Q: What is the target, and how does the starting design sit on it?

A: The target is a SnoaL-like domain-containing protein from Bacteroidota, and the binder is an 85-residue helical minibinder.

Target: MNNNQQVIERFYNAFQQLDYATMQDCYSDDIIFSDPVFGLLKGEEAKAMWEMLCKNARDFKLTYSNIELLDEEYATCKWTASYIFSKTGNKVENKIKAYMRFRDGKIIEHSDAFRLSTWLSQAMGWKGVLFGWTGFMKKAVQKNARKSLDAFMNKKG

Starting design: GSKFNEEDLKFVESVAYLMYRYGSTERELNGAKDFLLSMGVSKKEIDELFDYGEEHASDPMTENQQKVWQEMMDVIKEAPFNYLQ

Structure prediction before any mutation:
């Protein structure tokens, strides 16, 4: 049962309020996180990533739904991030499926799944569709994401 | 007619160059071409633009190609909400 559903709700309710401290408290110290933008992050890296994103968020709206407890350890949740992409003024709705694993009421694994190409098309229109077909783009996104996180963590020092 | 003016076609040409320069796969190249067909660009125009990109992929970037490259890099800074800046 089912403290795990309550942990998921606590995590996303906190995210709606940009309360990264509560989000971080939902995580085990040994958390393993992954998504298409950052790749793999562990422990303090994953916690710092949410702090960085919350501190930089602007005009951000989040909804979540479909919490599915697969068993005593695993759950999924769907969530949507909505905002205005500043370069074009286009509305973006990034739809994400989170896969989470739990131990002792903490999240120990968290994988977010979404298609970067879908985001690009929403943000940039037809130019984004072409960018999405370039093999270099995905690598560059991850490299830049990691560089930004490393810089953020060094300033926290 | 396509929706694409001369500036749009120059953008496509620059992306084709970048795709060949940085080793895009056959699947990726065909996906881009299929998309352009769906947008009303003729197969002849698409073939000319991509043949140019392939022929010049080892050449230094033109000014327009550099602008498109920079646009890709700028988009990366505003990648999915995880980077909202």
């Amino acid at each position: 049962m089912n403290n795990n559903q309550q942990v998921i709700e606590r995590f996303y309710n906190a995210f709606q309020q940009l309360d990264y401290a509560t989000m971080q408290d939902c995580y085990s110290d040994d958390i393993i996180f992954s998504d298409p933008v950052f790749g793999l992050l562990k422990g303090e890296e994953a916690k710092a990533m949410w702090e960085m994103l919350c501190k930089n968020a602007r005009d951000f709206k989040l909804t979540y739904s479909n919490i599915e407890l697969l068993d005593e350890e695993y759950a999924t949740c769907k969530w949507t991030a909505s905002y205005i992409f500043s370069k074009t003024g286009n509305k973006v709705e990034n739809k994400i499926k989170a896969y989470m694993r739990f131990r002792d009421g903490k999240i120990i694994e968290h994988s977010d799944a979404f298609r970067l190409s879908t985001w690009l098309s929403q943000a940039m229109g037809w130019k984004g569709v072409l960018f999405g077909w370039t093999g270099f783009m995905k690598k560059a996104v991850q490299k830049n994401a990691r560089k930004s996180l490393d810089a953020f963590m060094n300033k926290k020092g | 007619g396509s929706k694409f003016n001369e500036e749009d076609l120059k953008f496509v040409e620059s992306v084709a160059y970048l795709m060949y320069r940085y080793g895009s796969t056959e699947r990726e190249l065909n996906g881009a071409k299929d998309f352009l067909l769906s947008m009303g660009v003729s197969k002849k125009e698409i073939d000319e633009l991509f043949d140019y990109g392939e022929e010049h992929a080892s050449d230094p970037m033109t000014e327009n190609q550099q602008k498109v490259w920079q646009e890709m890099m700028d988009v990366i800074k505003e990648a999915p909400f995880n980077y909202l800046q």

Binder helices 1 and 2 lie against the target's greasy stretch from W126 to F136. Helix 4 runs along the target's W119, M124 and M137, and the tail reaches its V37 and F60. All structures and binding effects here are computed estimates that experiments would have to confirm.

Q: Binder E28, in helix 2, rests on the target's W133. With E28L, does the binder hold on any differently?

A: Not really; the prediction is about the same, so the starting design remains the baseline. Leucine keeps W133 and adds the target's G135, but a greasier side chain seems to offer little here.

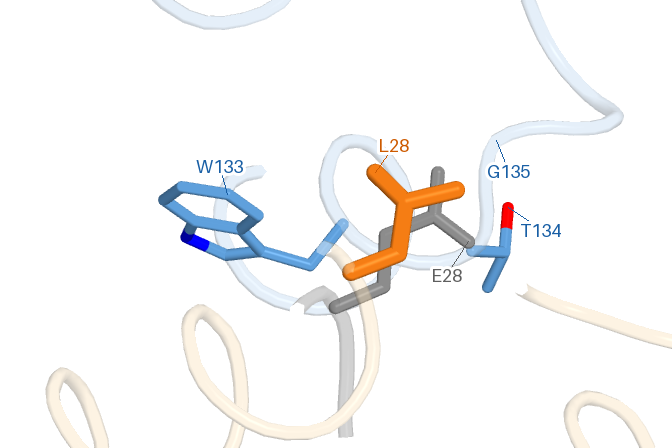
E28L beside the target's W133, T134 and G135, with the old side chain gray, the new one orange and target residues blue. Dashes in these pictures mark polar contacts in a single prediction; only those that persist from model to model count as bonds in the text.

Q: Binder F4 touches the target's W126, M72 meets its F131, T134 and M137, and binder Y83 grazes its L53. Is F4L/M72F/Y83W tolerated without loss of affinity?

A: Yes, predicted affinity is about unchanged, and the baseline stays. L4 keeps W126, F72 trades T134 for the target's F136 and A140, and W83 spreads over its L53, N56, A57 and F60. Contacts lost elsewhere may offset these gains.

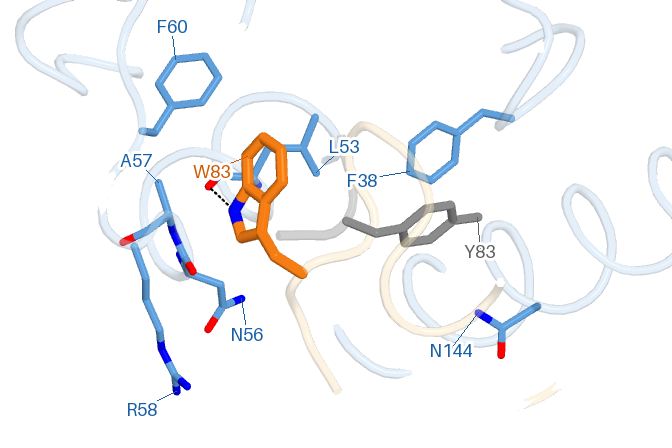
Y83W with target residues including L53, N56, A57 and F60.

Q: Binder M73, in helix 4, has no lasting contact with the target. What is expected of M73Q?

A: Binding is predicted to improve, and this mutant becomes the baseline. Glutamine makes no lasting contact either, though binder V15 and V68 now reach the target's F131. A polar, helix-friendly residue may suit this spot, but the contacts don't settle why.

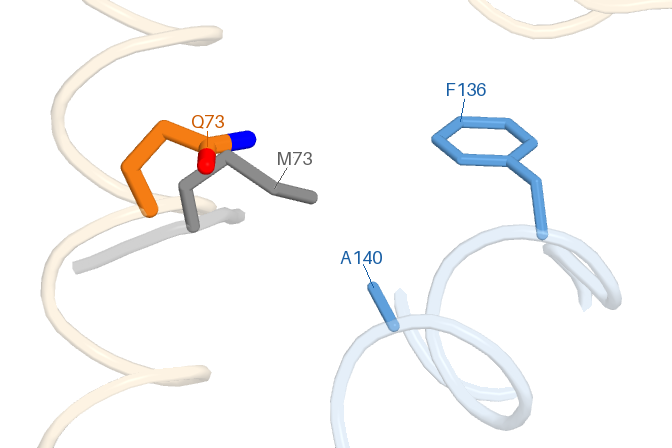
M73Q near the target's F136 and A140.

Q: In this baseline, the binder's tail residue L84 lies against the target's F114 and W119. Does L84Y change its hold?

A: Not appreciably in the prediction, so the baseline stands. Tyrosine sits against the target's N56 instead, suggesting that the tail can settle in more than one place.

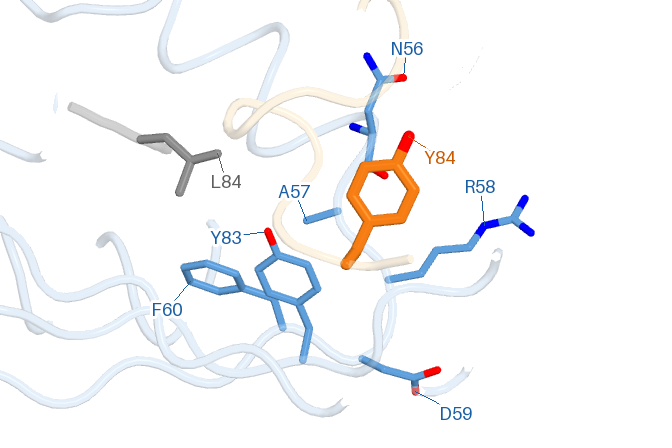
L84Y, with the old binder overlaid on the new pose, near target residues including N56, A57 and F60.

Q: Binder K77, in helix 4, only brushes the target's N144, while L84 has those aromatic partners. Is K77L/L84K tolerated?

A: No, predicted affinity drops, and neither mutation is kept. L77 settles against N144, but K84 merely skims the target's N56, R58 and D59. Giving up hydrophobic contact for a charge may be the cost, though either mutation could contribute.

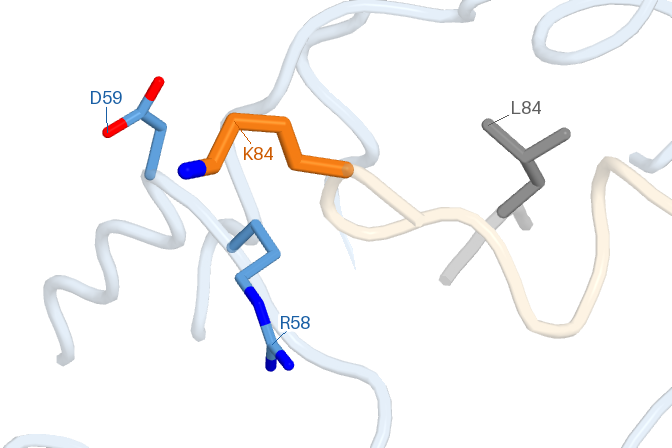
L84K, with the old binder overlaid on the new pose, near the target's R58 and D59.

Q: Binder F11, in helix 1, nestles among the target's W126, K127, L130 and F131. E78 touches the target's F85, and binder Y83 meets its L53 and makes a backbone hydrogen bond to its N94. What is the outlook for F11M/E78P/Y83I?

A: Predicted binding is much weaker, so the baseline stays. M11 loses L130, P78 only grazes the target's S148, and I83 hardly reaches L53. Proline may disturb helix 4, and both aromatic rings are gone, so the blame can't be assigned.

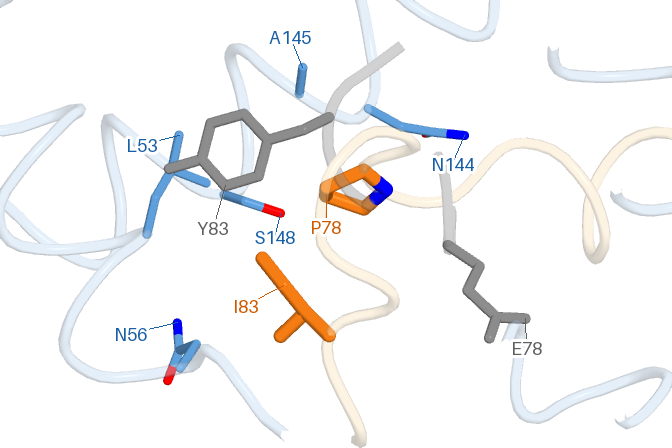
Y83I and E78P, with the old binder overlaid on the new pose, near the target's L53, N56, N144, A145 and S148.

Q: In binder helix 2, G31 and M39 lightly touch the target's W133 and W126, respectively. Does G31D/M39S alter the hold?

A: Yes, it is predicted to loosen, and the mutant is dropped. D31 presses against W133, while S39 falls out of reach. A carboxylate beside a tryptophan ring and a lost greasy side chain are both plausible costs.

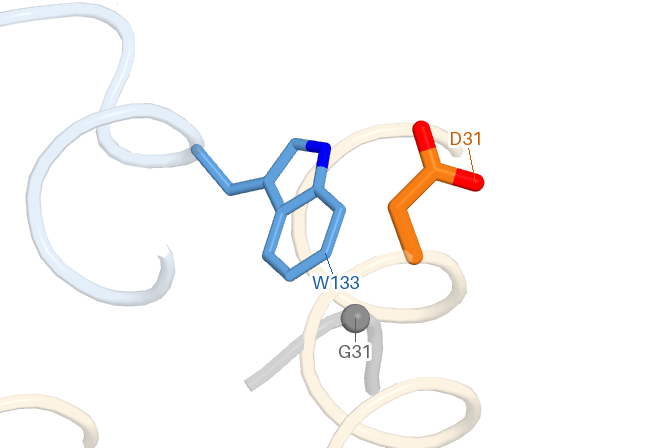
G31D beside the target's W133.

Q: Binder Y17, in helix 1, makes no persistent target contact. Is Y17K tolerated?

A: No, computed affinity falls, so tyrosine stays. Lysine doesn't engage the target either, yet binder V68 loses the target's F131 and P80 loses its V37. Tyrosine may support the binder's own fold, though that is an inference.

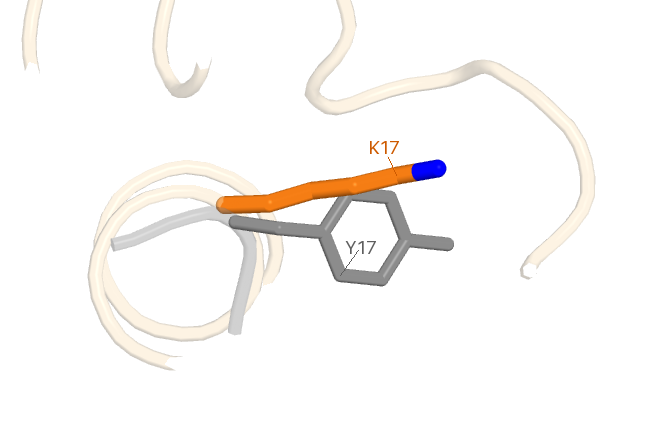
Y17K, with no target residue near enough to draw.

Q: Also in helix 1, binder D8 leans on the target's W126, and M19 on its W133 and T134. What should we expect from D8G/M19W?

A: Binding is expected to suffer by a large margin, and the baseline holds. G8 scarcely meets W126. W19 keeps T134 and hydrogen bonds to the target's L130 backbone, but leaves W133. Glycine could weaken the helix, or tryptophan could be too bulky.

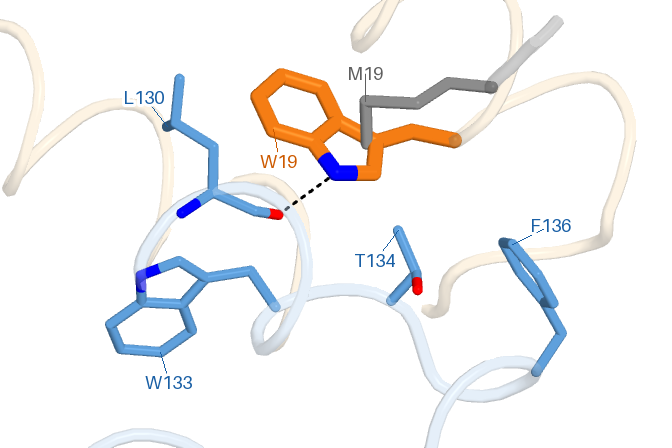
M19W among the target's L130, W133, T134 and F136.

Q: Binder F11 sits in the target's W126 to F131 patch, G31 skims its W133, and K77 skims its N144. Does F11Q/G31I/K77N hold on differently?

A: Yes, the modelled hold weakens, so none is kept. Q11 retains W126 and hydrogen bonds to the target's K127, but gives up L130 and F131. I31 rests on W133, and N77 still only skims N144. The hydrogen bond may be poor compensation for the ring's hydrophobic contacts.

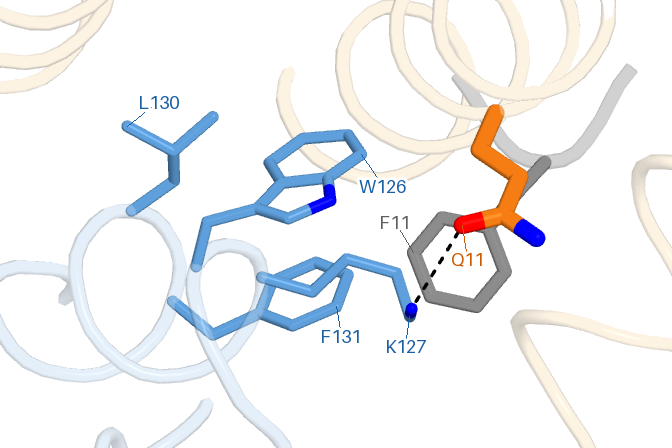
F11Q with the target's W126, K127, L130 and F131.

Q: Binder Y83 has its contact with the target's L53 and its backbone bond to N94. Is Y83T tolerated?

A: Yes, with predicted affinity about unchanged, and the baseline stays. Threonine only brushes the target's Y83 and N94. Since tryptophan also passed in an earlier mutant, this position seems undemanding in the current tail arrangement.

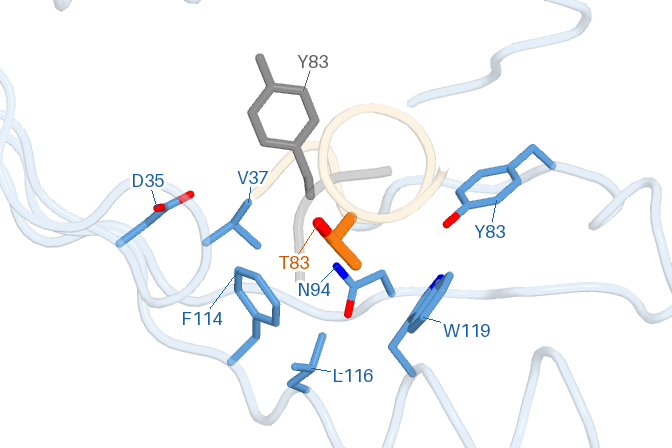
Y83T near target residues including D35, Y83, N94 and F114.

Q: Binder P80, just past helix 4, touches the target's V37, F38 and A145, and L84 its F114 and W119. What is expected of P80V/L84I?

A: Binding is predicted to weaken, so both are left behind. V80 keeps A145 but exchanges V37 and F38 for the target's N144, and I84 moves to its L53. Proline's rigidity may help steer the tail, although this pair doesn't isolate it.

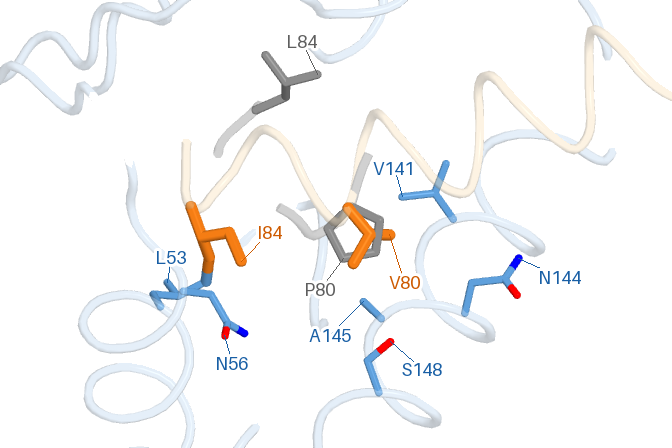
L84I and P80V, with the old binder overlaid on the new pose, near target residues including L53, N144 and A145.

Q: Binder F81 lies on the target's M52, L53 and N56, and F11 on its W126 to F131 patch. Does F11Q/F81M change the hold?

A: Yes, it is predicted to slip, and the baseline stands. Q11 again bonds to K127 while losing L130 and F131, and M81 retains only N56. Both mutations remove a ring from a hydrophobic surface, which probably explains the decline.

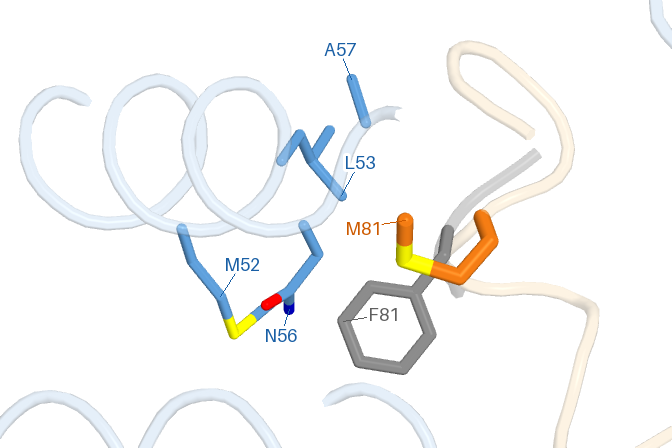
F81M beside the target's M52, L53, N56 and A57.

Q: Binder A79, in helix 4, fits against the target's W119 and V141. P80 touches its V37, F38 and A145, and G31 skims its W133. Is G31A/A79L/P80F tolerated?

A: No, predicted affinity falls sharply, and the mutant is discarded. A31 touches W133, L79 keeps alanine's partners, and F80 meets the target's N144 and A145, but the binder shifts position. Extra bulk at the end of helix 4 may pry it out of place.

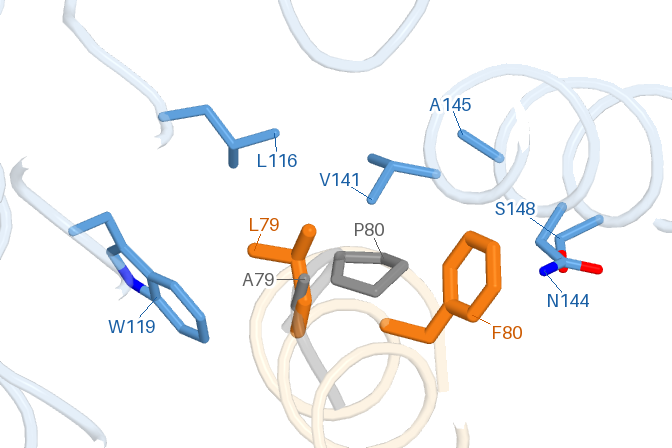
P80F and A79L, with the old binder overlaid on the new pose, near target residues including W119, V141, N144 and A145.

Q: Binder N82 touches the target's Y83 and bonds to it through the backbone, while L84 lies on the target's F114 and W119. What is the outlook for N82Q/L84V?

A: Computed binding improves, giving a new baseline. Q82 takes over F114 and W119 and adds a backbone bond to the target's N94. V84 settles among the target's F15, L53, A57 and F60, and binder Y83 now hydrogen bonds to its D35. The tail appears to fill both hydrophobic patches at once, though neither mutation can take sole credit.

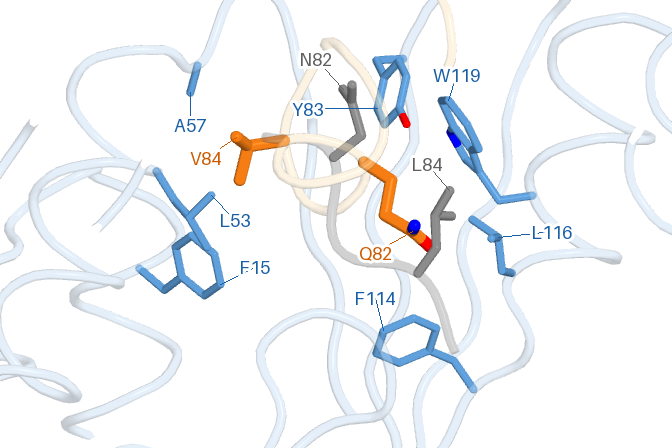
L84V and N82Q, with the old binder overlaid on the new pose, among target residues including F15, L53, A57, F114 and W119.

Q: Binder V84 occupies that pocket by the target's L53 and F60, and A79 lies against its W119 and V141. Does A79K/V84A hold on differently?

A: Yes, the predicted hold is far weaker, so the baseline stays. K79 only brushes the target's S148, and A84 leaves the pocket to skim the target's I84 and S86. Lysine is probably too long and charged for its site, and alanine may be too small to anchor the tail.

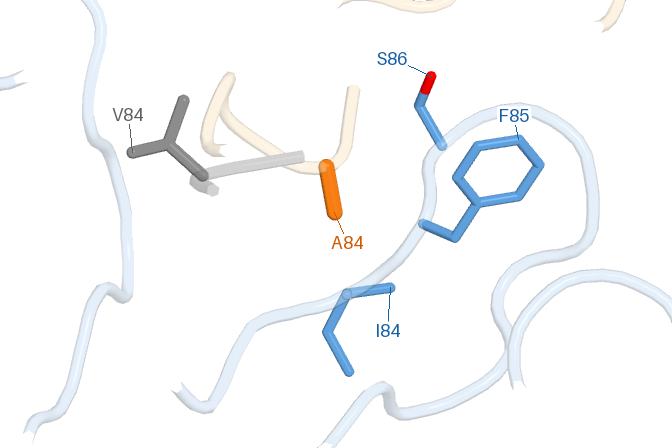
V84A, with the old binder overlaid on the new pose, near the target's I84, F85 and S86.

Q: Binder V15 touches the target's L130 and F131, Y22 its F136, and F81 its M52, L53 and N56. Is V15F/Y22N/F81Y tolerated?

A: Yes, and predicted affinity even improves, making this the baseline. Binder F15 extends to the target's T134, while N22 and Y81 keep their predecessors' partners. Binder G31 gains a backbone hydrogen bond to the target's W133, and E71 a salt bridge to its K127. The larger ring at 15 may fill the surface better, but no mutant tests it alone.

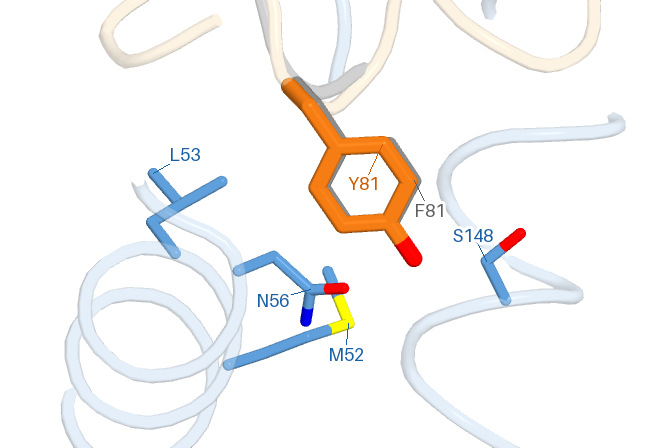
F81Y beside the target's M52, L53, N56 and S148.

Q: Binder F11 now touches the target's W126, K127 and F131. What is expected of F11L?

A: Binding is predicted to be much weaker, so phenylalanine stays. Leucine keeps W126 and K127 but misses F131, and the new backbone bond to the target's W133 disappears. This single mutation suggests that being hydrophobic isn't enough here, and that the ring's shape and reach matter.

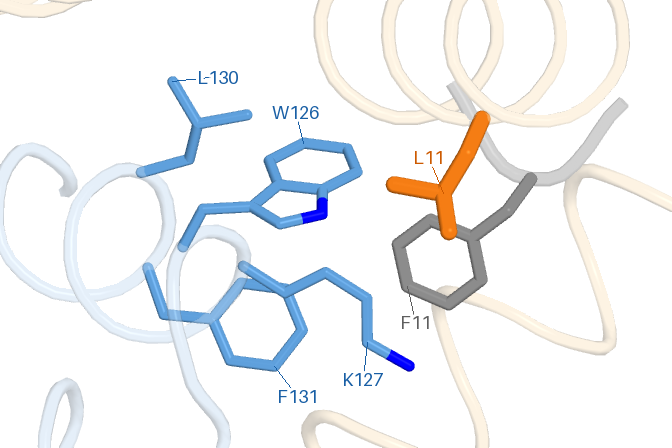
F11L with the target's W126, K127, L130 and F131.

Q: Which design comes out best overall?

A: The one carrying V15F/Y22N/M73Q/F81Y/N82Q/L84V. It is predicted to bind far better than the start, with a confidently modelled interface.

Final design: GSKFNEEDLKFVESFAYLMYRNGSTERELNGAKDFLLSMGVSKKEIDELFDYGEEHASDPMTENQQKVWQEMQDVIKEAPYQYVQ

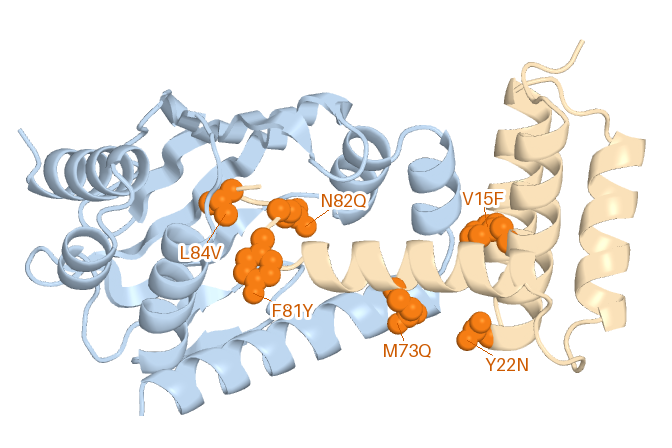
The final complex, with the target pale blue, the binder pale orange and side chains that differ from the start as orange spheres.

Q: What does this target want from a binder?

A: The predictions favor hydrophobic cover for the target's W126 to F136 stretch, supplied by binder F11, F15, M19 and F35. Position 11 has the clearest preference, for phenylalanine. In helix 4, binder M72, V75 and I76 cover the target's M137 and nearby side chains, followed by a small A79 and a rigid P80.

In the binder's tail, they favor a ring at 81 against the target's M52 and L53, glutamine at 82 by its F114, W119 and N94, and valine at 84 in the pocket by its F60. Binder Y83 ends up hydrogen bonding to the target's D35 and D112, although that position was permissive earlier. Away from direct contact, Y17 and Q73 are preferred in the binder.

The predictions argue against losing the ring at binder position 11. More tentatively, since these changes came in combinations, they disfavor enlarging G31 or A79, replacing P80, putting lysine or alanine at 84, and introducing glycine or proline into the contacting helices.